Interviewer: The target is aminoglycoside N(6')-acetyltransferase type 1 from Opitutaceae.

Target sequence: MSNFQIRAATPEDDASWMRLRKALWPDCSPDRFAVERELYQRCAGVIALAFDENNHAFGFAEVTIRREHVSGSRHDVIPYLEGWYVDPLRQGEGVGRALIDFVSDWARSAGYTELASDTELENVLSQHAHKRLGFREVERVVSFIKDLDE

Starting binder, a 70-residue minibinder: MSRERREEAKEEILEVLFRIIRRLKRYERRYRRAEKNGDSPESRERMAAMIERYERYLRAYLEIYDKLEQ

A model of the two together, with the target as the first chain:
Amino acid sequence: MSNFQIRAATPEDDASWMRLRKALWPDCSPDRFAVERELYQRCAGVIALAFDENNHAFGFAEVTIRREHVSGSRHDVIPYLEGWYVDPLRQGEGVGRALIDFVSDWARSAGYTELASDTELENVLSQHAHKRLGFREVERVVSFIKDLDE
Amino acid sequence: MSRERREEAKEEILEVLFRIIRRLKRYERRYRRAEKNGDSPESRERMAAMIERYERYLRAYLEIYDKLEQ
């Protein structure tokens, strides 16, 4: 028996969404959150929230529509997973997969055929989770700088 | 400026704002990791300087966006 549900966020969910975002982006100021909220409202994306039986949110996924080249994509306009988080106490219950399934279904219904994402080279757990959910790795980048002002 | 051109400008500025915010999130995450790992103070100071720079960019582009809303 499932004891969670996934649905799109409404304005009444802002406090829960802001709280959960702090787990991924602890440095996000209230001013920056307000900007991002407006951007989501105007840029045809989706915010999915996972709720328990008491309507307490404990996970989320954020998808924007990017209008730029994304490595490995065949398109100039692509839905992009910007954030993906599940409360550690609720991990292992299939919530992460349910969040990705929800935003994938949303993107498919909107006519998209790809969902892009990225994670850090150091974040092995995120890399593994992406691959388990059907994402394929398309590039790795190591950047160098030579300082010339000495 | 026509309504259509103003809406196109707003969309373009929103794309720039998204890129700035993503850059900030990346540097902020790397800064926190560098603190946890005990990386050199100079490395962390460079990351902090980049964060401050992109915060200035964010404020500048927000002013442009706000004017287009008026």

What is the site like?

Designer: The binder's two helices meet a target surface that mixes charges, including D27, R32, E36 and R42, with nonpolar V35, L39 and W25. All structures and outcomes here are computed, not measured.

Interviewer: What happens with R19T and E28R in the binder?

Designer: Predicted affinity is lower. Position 19 has no stable contact either way, but binder E28 forms a salt bridge with target R32. Arginine puts like charges together instead, the likelier cause.

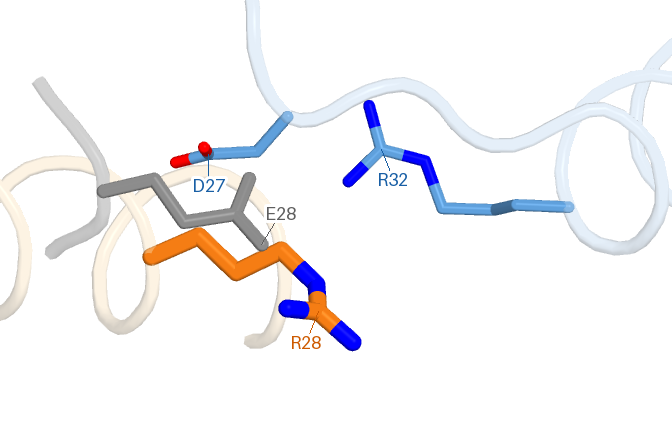
E28R beside target D27 and R32, with the old side chain gray, the new orange and target residues blue. Here and below, any dashes link polar atoms that lie close in one sampled model; the text counts only contacts that most of the models share.

Interviewer: And L14G with F18Y?

Designer: The pair is predicted to be harmless. Glycine gives up packing against target R42 and C43, while tyrosine keeps phenylalanine's contacts and hydrogen-bonds to the backbone of target L39 and Y40. These effects may cancel.

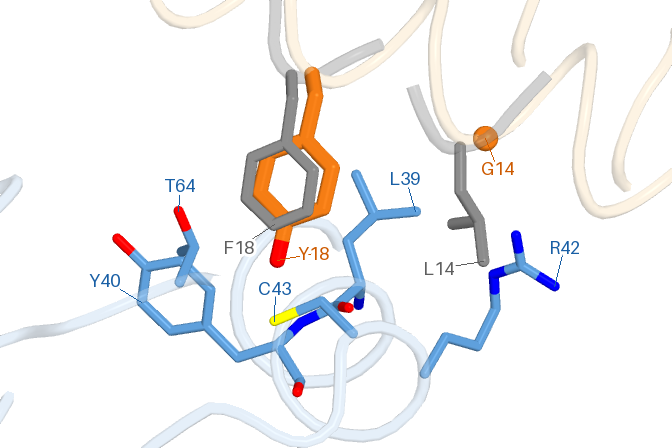
F18Y and L14G near target L39, Y40, R42 and C43.

Interviewer: What about I21W, R33Y and L58Q?

Designer: A predicted loss. Tryptophan leaves target R32 for Y40 and T64, tyrosine drops the salt bridge to target E120, and polar glutamine meets nonpolar target V35. Any of these could contribute.

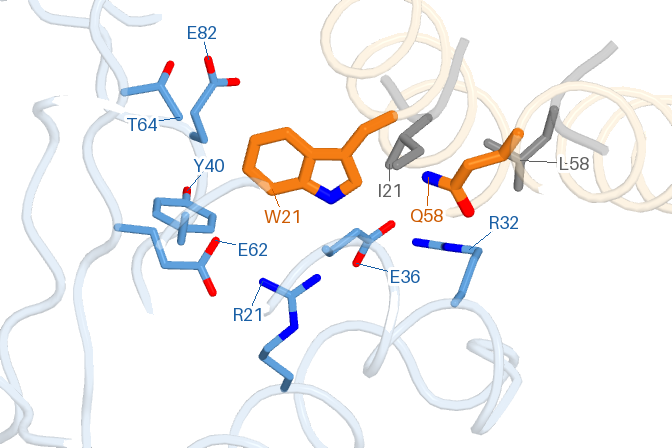
I21W and L58Q near target R32, E36, Y40 and T64.

Interviewer: How do L24E and K25V fare?

Designer: They are predicted to be harmful. Position 24 still lies against target R32, but short, neutral valine cannot keep lysine's salt bridge to target E36. Binder E55 also loses its bridge to target R32.

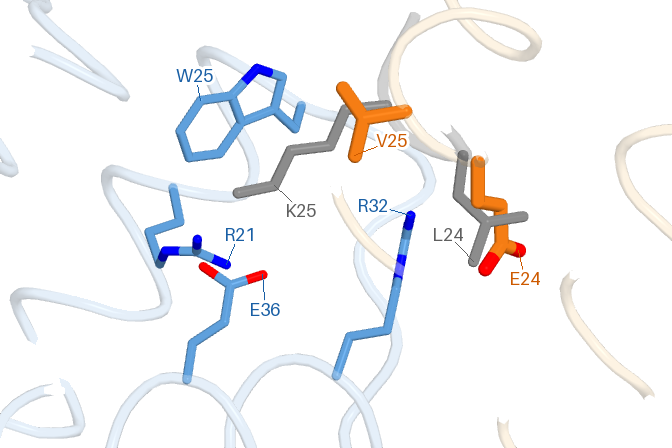
K25V and L24E near target W25, R32 and E36.

Interviewer: And K25W with E55Q?

Designer: Predicted affinity is lower. The new tryptophan rests against target W25, E36 and E82, but the replacements remove salt bridges to target E36 and R32. Added bulk apparently does not compensate.

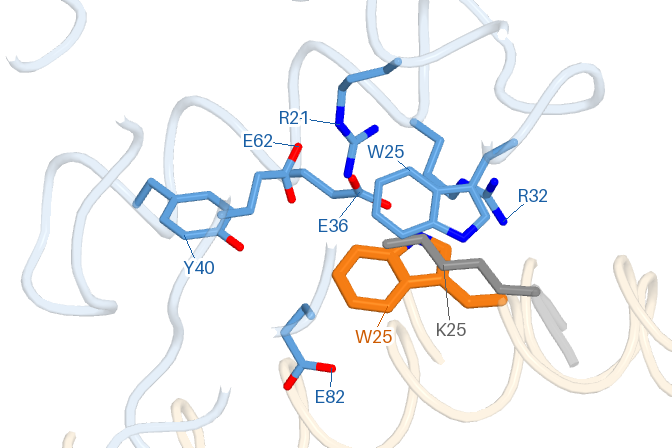
K25W near target W25, E36 and E82.

Interviewer: What do F18K and K67A do?

Designer: They bring a predicted gain and enter the parent sequence. Lysine trades phenylalanine's packing on target L39, C43 and T64 for a hydrogen bond to the backbone of target I65. Position 67 makes no lasting contact, so lysine is the likelier contributor, though it is not isolated.

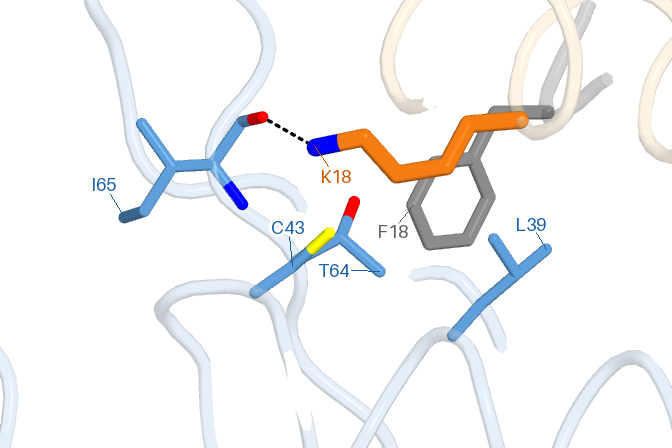
F18K near target L39, C43, T64 and I65.

Interviewer: Next, K18E and R32Y?

Designer: This candidate is a predicted loss. Glutamate lies against target L39 and gives up that backbone bond. Tyrosine reduces binder R32's salt bridge with target D27 to a hydrogen bond. Both positions may prefer a positive charge.

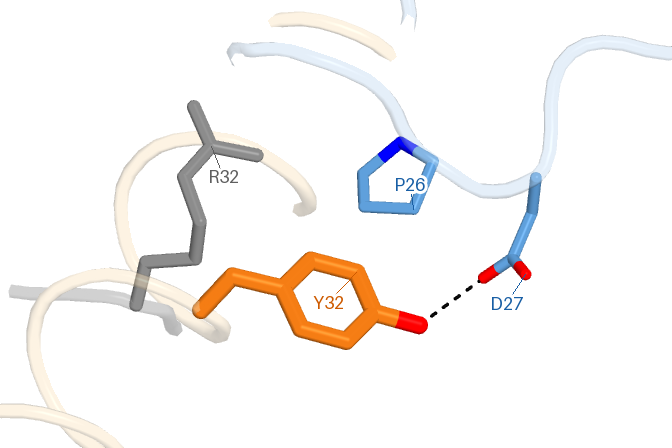
R32Y near target P26 and D27, with the old binder overlaid on the new pose.

Interviewer: What about K25A, E28S and R29Y?

Designer: Predicted affinity is far lower. Their salt bridges to target E36, R32 and E120 all disappear, and neighboring binder R32 and R33 lose theirs too. Serine's hydrogen bond to target D27 seems a poor substitute.

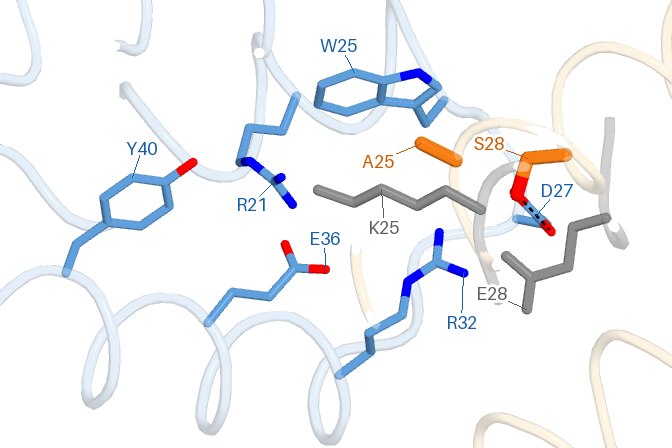
K25A and E28S near target W25, D27, R32 and E36.

Interviewer: And K25R, R33K and L58F?

Designer: Together they are predicted to be helpful, and join the parent sequence. Arginine preserves the bridge to target E36, while lysine switches from target E120 to E122. Where leucine only grazed target V35, phenylalanine fits against D31, R32 and V35. That broader packing may help, though no replacement can take sole credit.

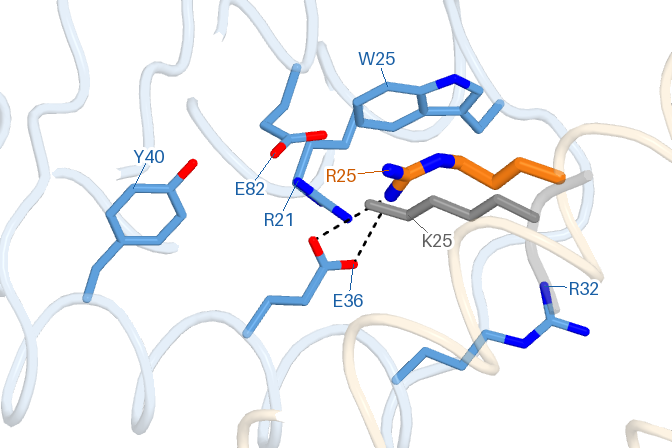
K25R near target R21, W25 and E36.

Interviewer: How about L24M and E55R?

Designer: A large predicted loss. Methionine keeps leucine's contact with target R32, but position 55 loses its bridge to that residue, and the binder shifts. Repulsion between the arginines is a plausible cause.

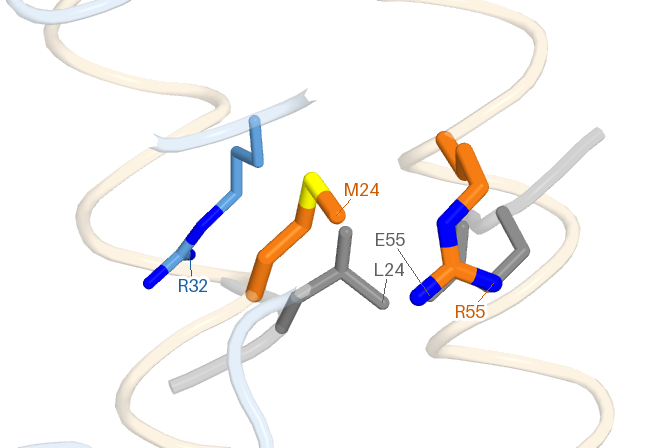
L24M and E55R near target R32.

Interviewer: And R30I with E55V?

Designer: Predicted affinity is about the same, so the parent sequence stays. Position 30 has no stable contact. Valine exchanges the bridge to target R32 for packing on target D31 as the binder shifts, suggesting that this bridge is replaceable.

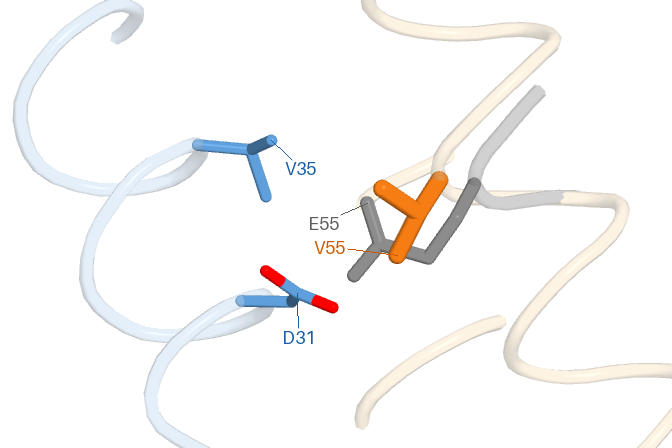
E55V near target D31 and V35, with the old binder overlaid on the new pose.

Interviewer: What of R3P and E11I?

Designer: Predicted affinity is higher, and both enter the parent sequence. Position 3 makes no lasting contact. Glutamate at 11 lay against target R42 and C43, whereas isoleucine touches only C43. A nonpolar side chain may suit cysteine better, but the contacts do not settle it.

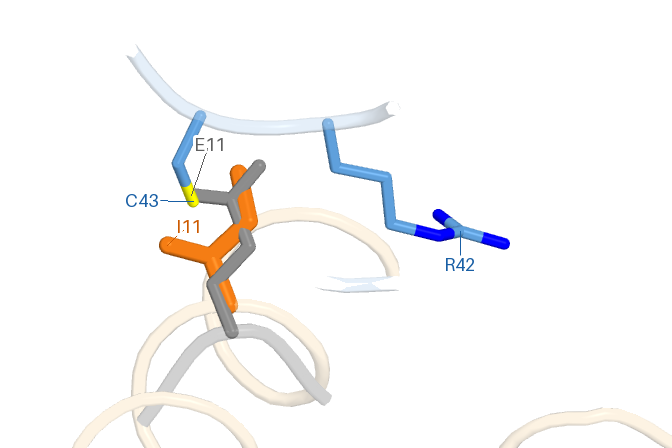
E11I near target R42 and C43.

Interviewer: And V16I with N37R?

Designer: These are predicted to be harmless. Neither position holds a contact with the target, before or after.

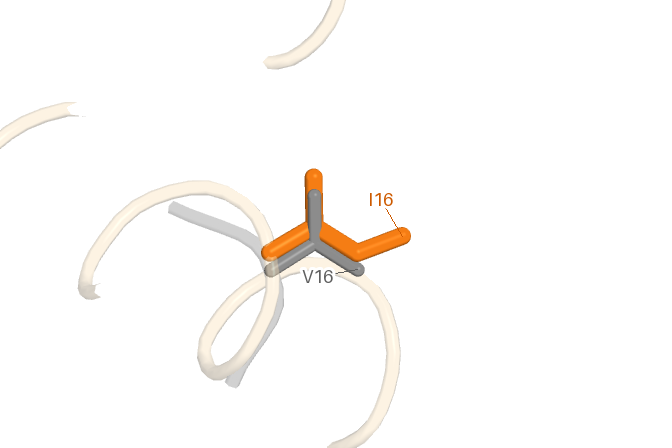
V16I, with no target residue close enough to draw.

Interviewer: What happens with L17Q and Y65F?

Designer: Predicted affinity hardly changes. Glutamine still rests on target V35. Phenylalanine lacks the hydroxyl that hydrogen-bonded to target E38, so that bond appears dispensable.

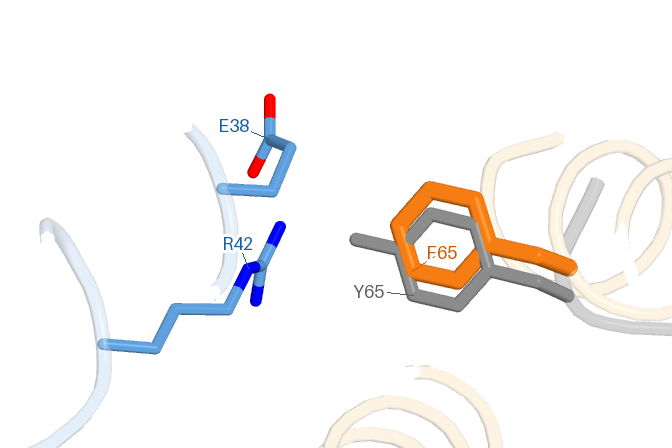
Y65F near target E38 and R42.

Interviewer: And E7D with E28R?

Designer: The predicted loss is large. Shorter aspartate no longer bridges to target R42, and arginine again removes the bridge to target R32. Since E28R also featured in an earlier predicted loss, it is the stronger suspect.

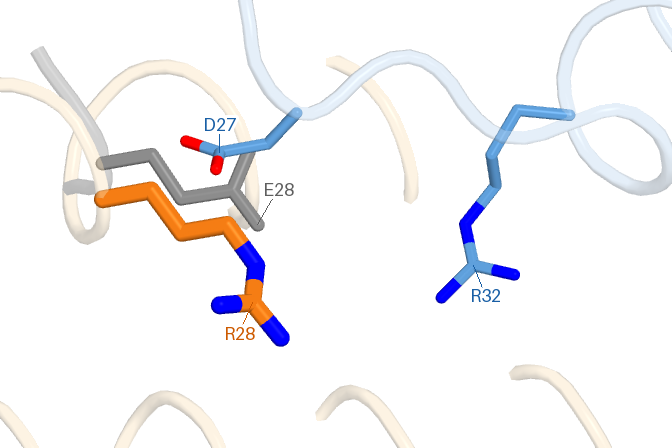
E28R near target D27 and R32.

Interviewer: What about R32H and E55Y?

Designer: They are predicted to be very harmful. Histidine keeps a hydrogen bond to target D27 but loses the salt bridge. Tyrosine gives up the bridge to target R32 for hydrogen bonds and packing around target S29 to V35, and the binder shifts. As with R32Y, losing the arginine may matter.

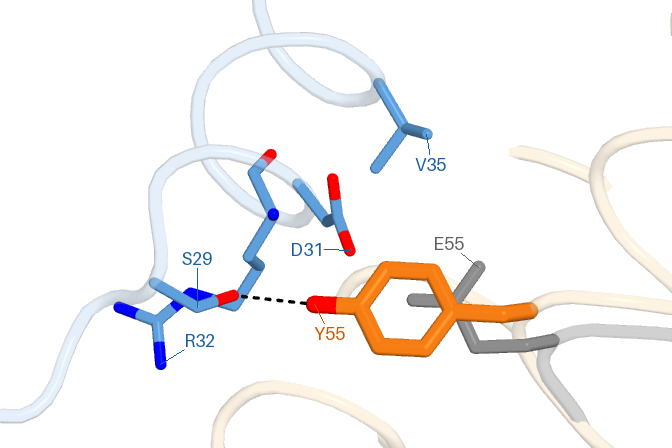
E55Y near target S29, D31, R32 and V35, with the old binder overlaid on the new pose.

Interviewer: How does E28D with Y65F do?

Designer: It gives a predicted loss. Y65F again drops the bond to target E38, but was tolerated earlier, which points toward E28D. Aspartate still bridges to target R32, so the contacts offer no explanation, though its shorter reach may worsen the geometry.

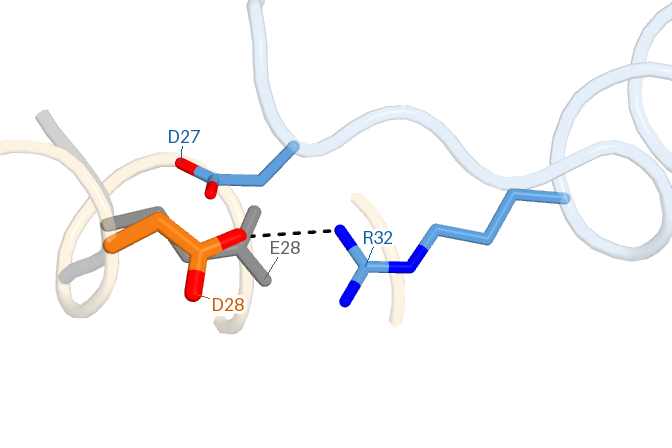
E28D near target D27 and R32.

Interviewer: And L14W with R25N?

Designer: Predicted affinity is much lower. Tryptophan extends leucine's packing from target E38 and L39 to R42 and C43, but asparagine loses the bridge to target E36. That fits the other neutral replacements at 25, although tryptophan's bulk could contribute.

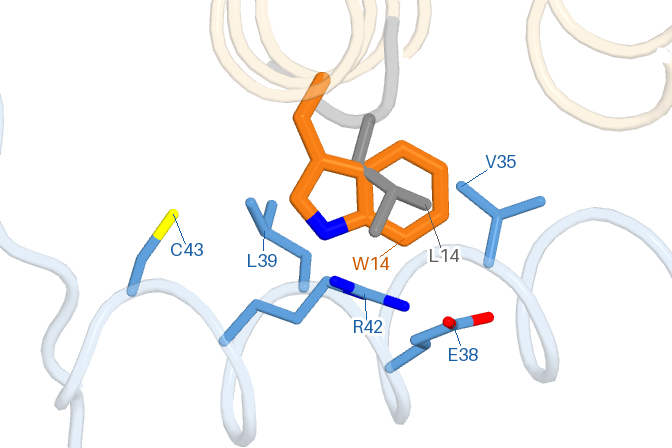
L14W near target E38, L39, R42 and C43.

Interviewer: What about E7V and R22Q?

Designer: The pair is predicted to be harmless, and the parent sequence stays. Valine loses the bridge to target R42. Glutamine turns the bridge to target E82 into a hydrogen bond, but also removes a positive charge beside target R66, perhaps offsetting the cost.

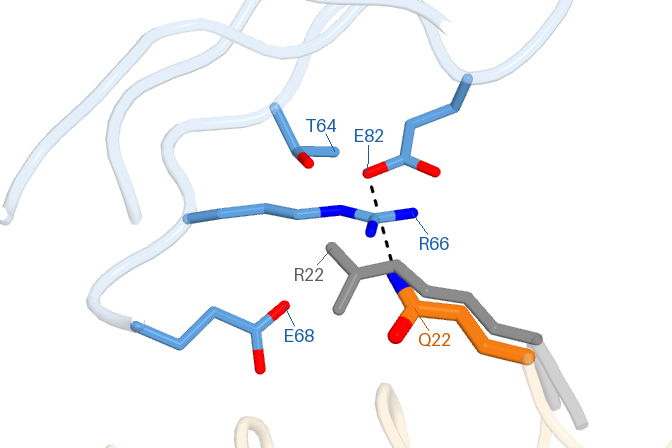
R22Q near target T64, R66, E68 and E82.

Interviewer: Which design comes out best overall?

Designer: The one carrying R3P, E11I, F18K, K25R, R33K, L58F and K67A. Its modelled interface is confident, and its predicted affinity is far higher than at the start.

Final sequence: MSPERREEAKIEILEVLKRIIRRLRRYERRYRKAEKNGDSPESRERMAAMIERYERYFRAYLEIYDALEQ

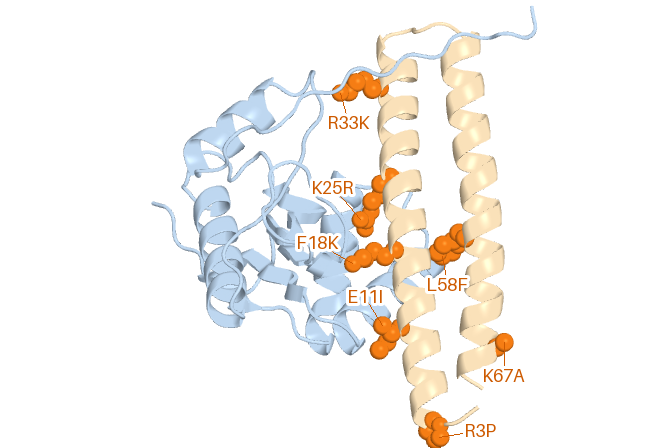
The final complex, target pale blue and binder pale orange, with changed side chains as orange spheres.

Interviewer: So what does this target want from a binder?

Designer: The predictions favor matched charges along the first helix: a long positive side chain at 25 for target E36, glutamate at 28 for target R32, and arginine at 32 for target D27. The favored design also has positive residues at 29 and 33 facing target E120 and E122, lysine at 18, isoleucine at 11 against target C43, and isoleucine at 21 and phenylalanine at 58 against target R32 and V35.

Positions 7, 14, 17, 22 and 65 look more forgiving. Because replacements came in groups, each preference is an inference, but the predictions argue against neutralizing 25 or 32, shortening or reversing the charge at 28, and putting arginine or tyrosine at 55.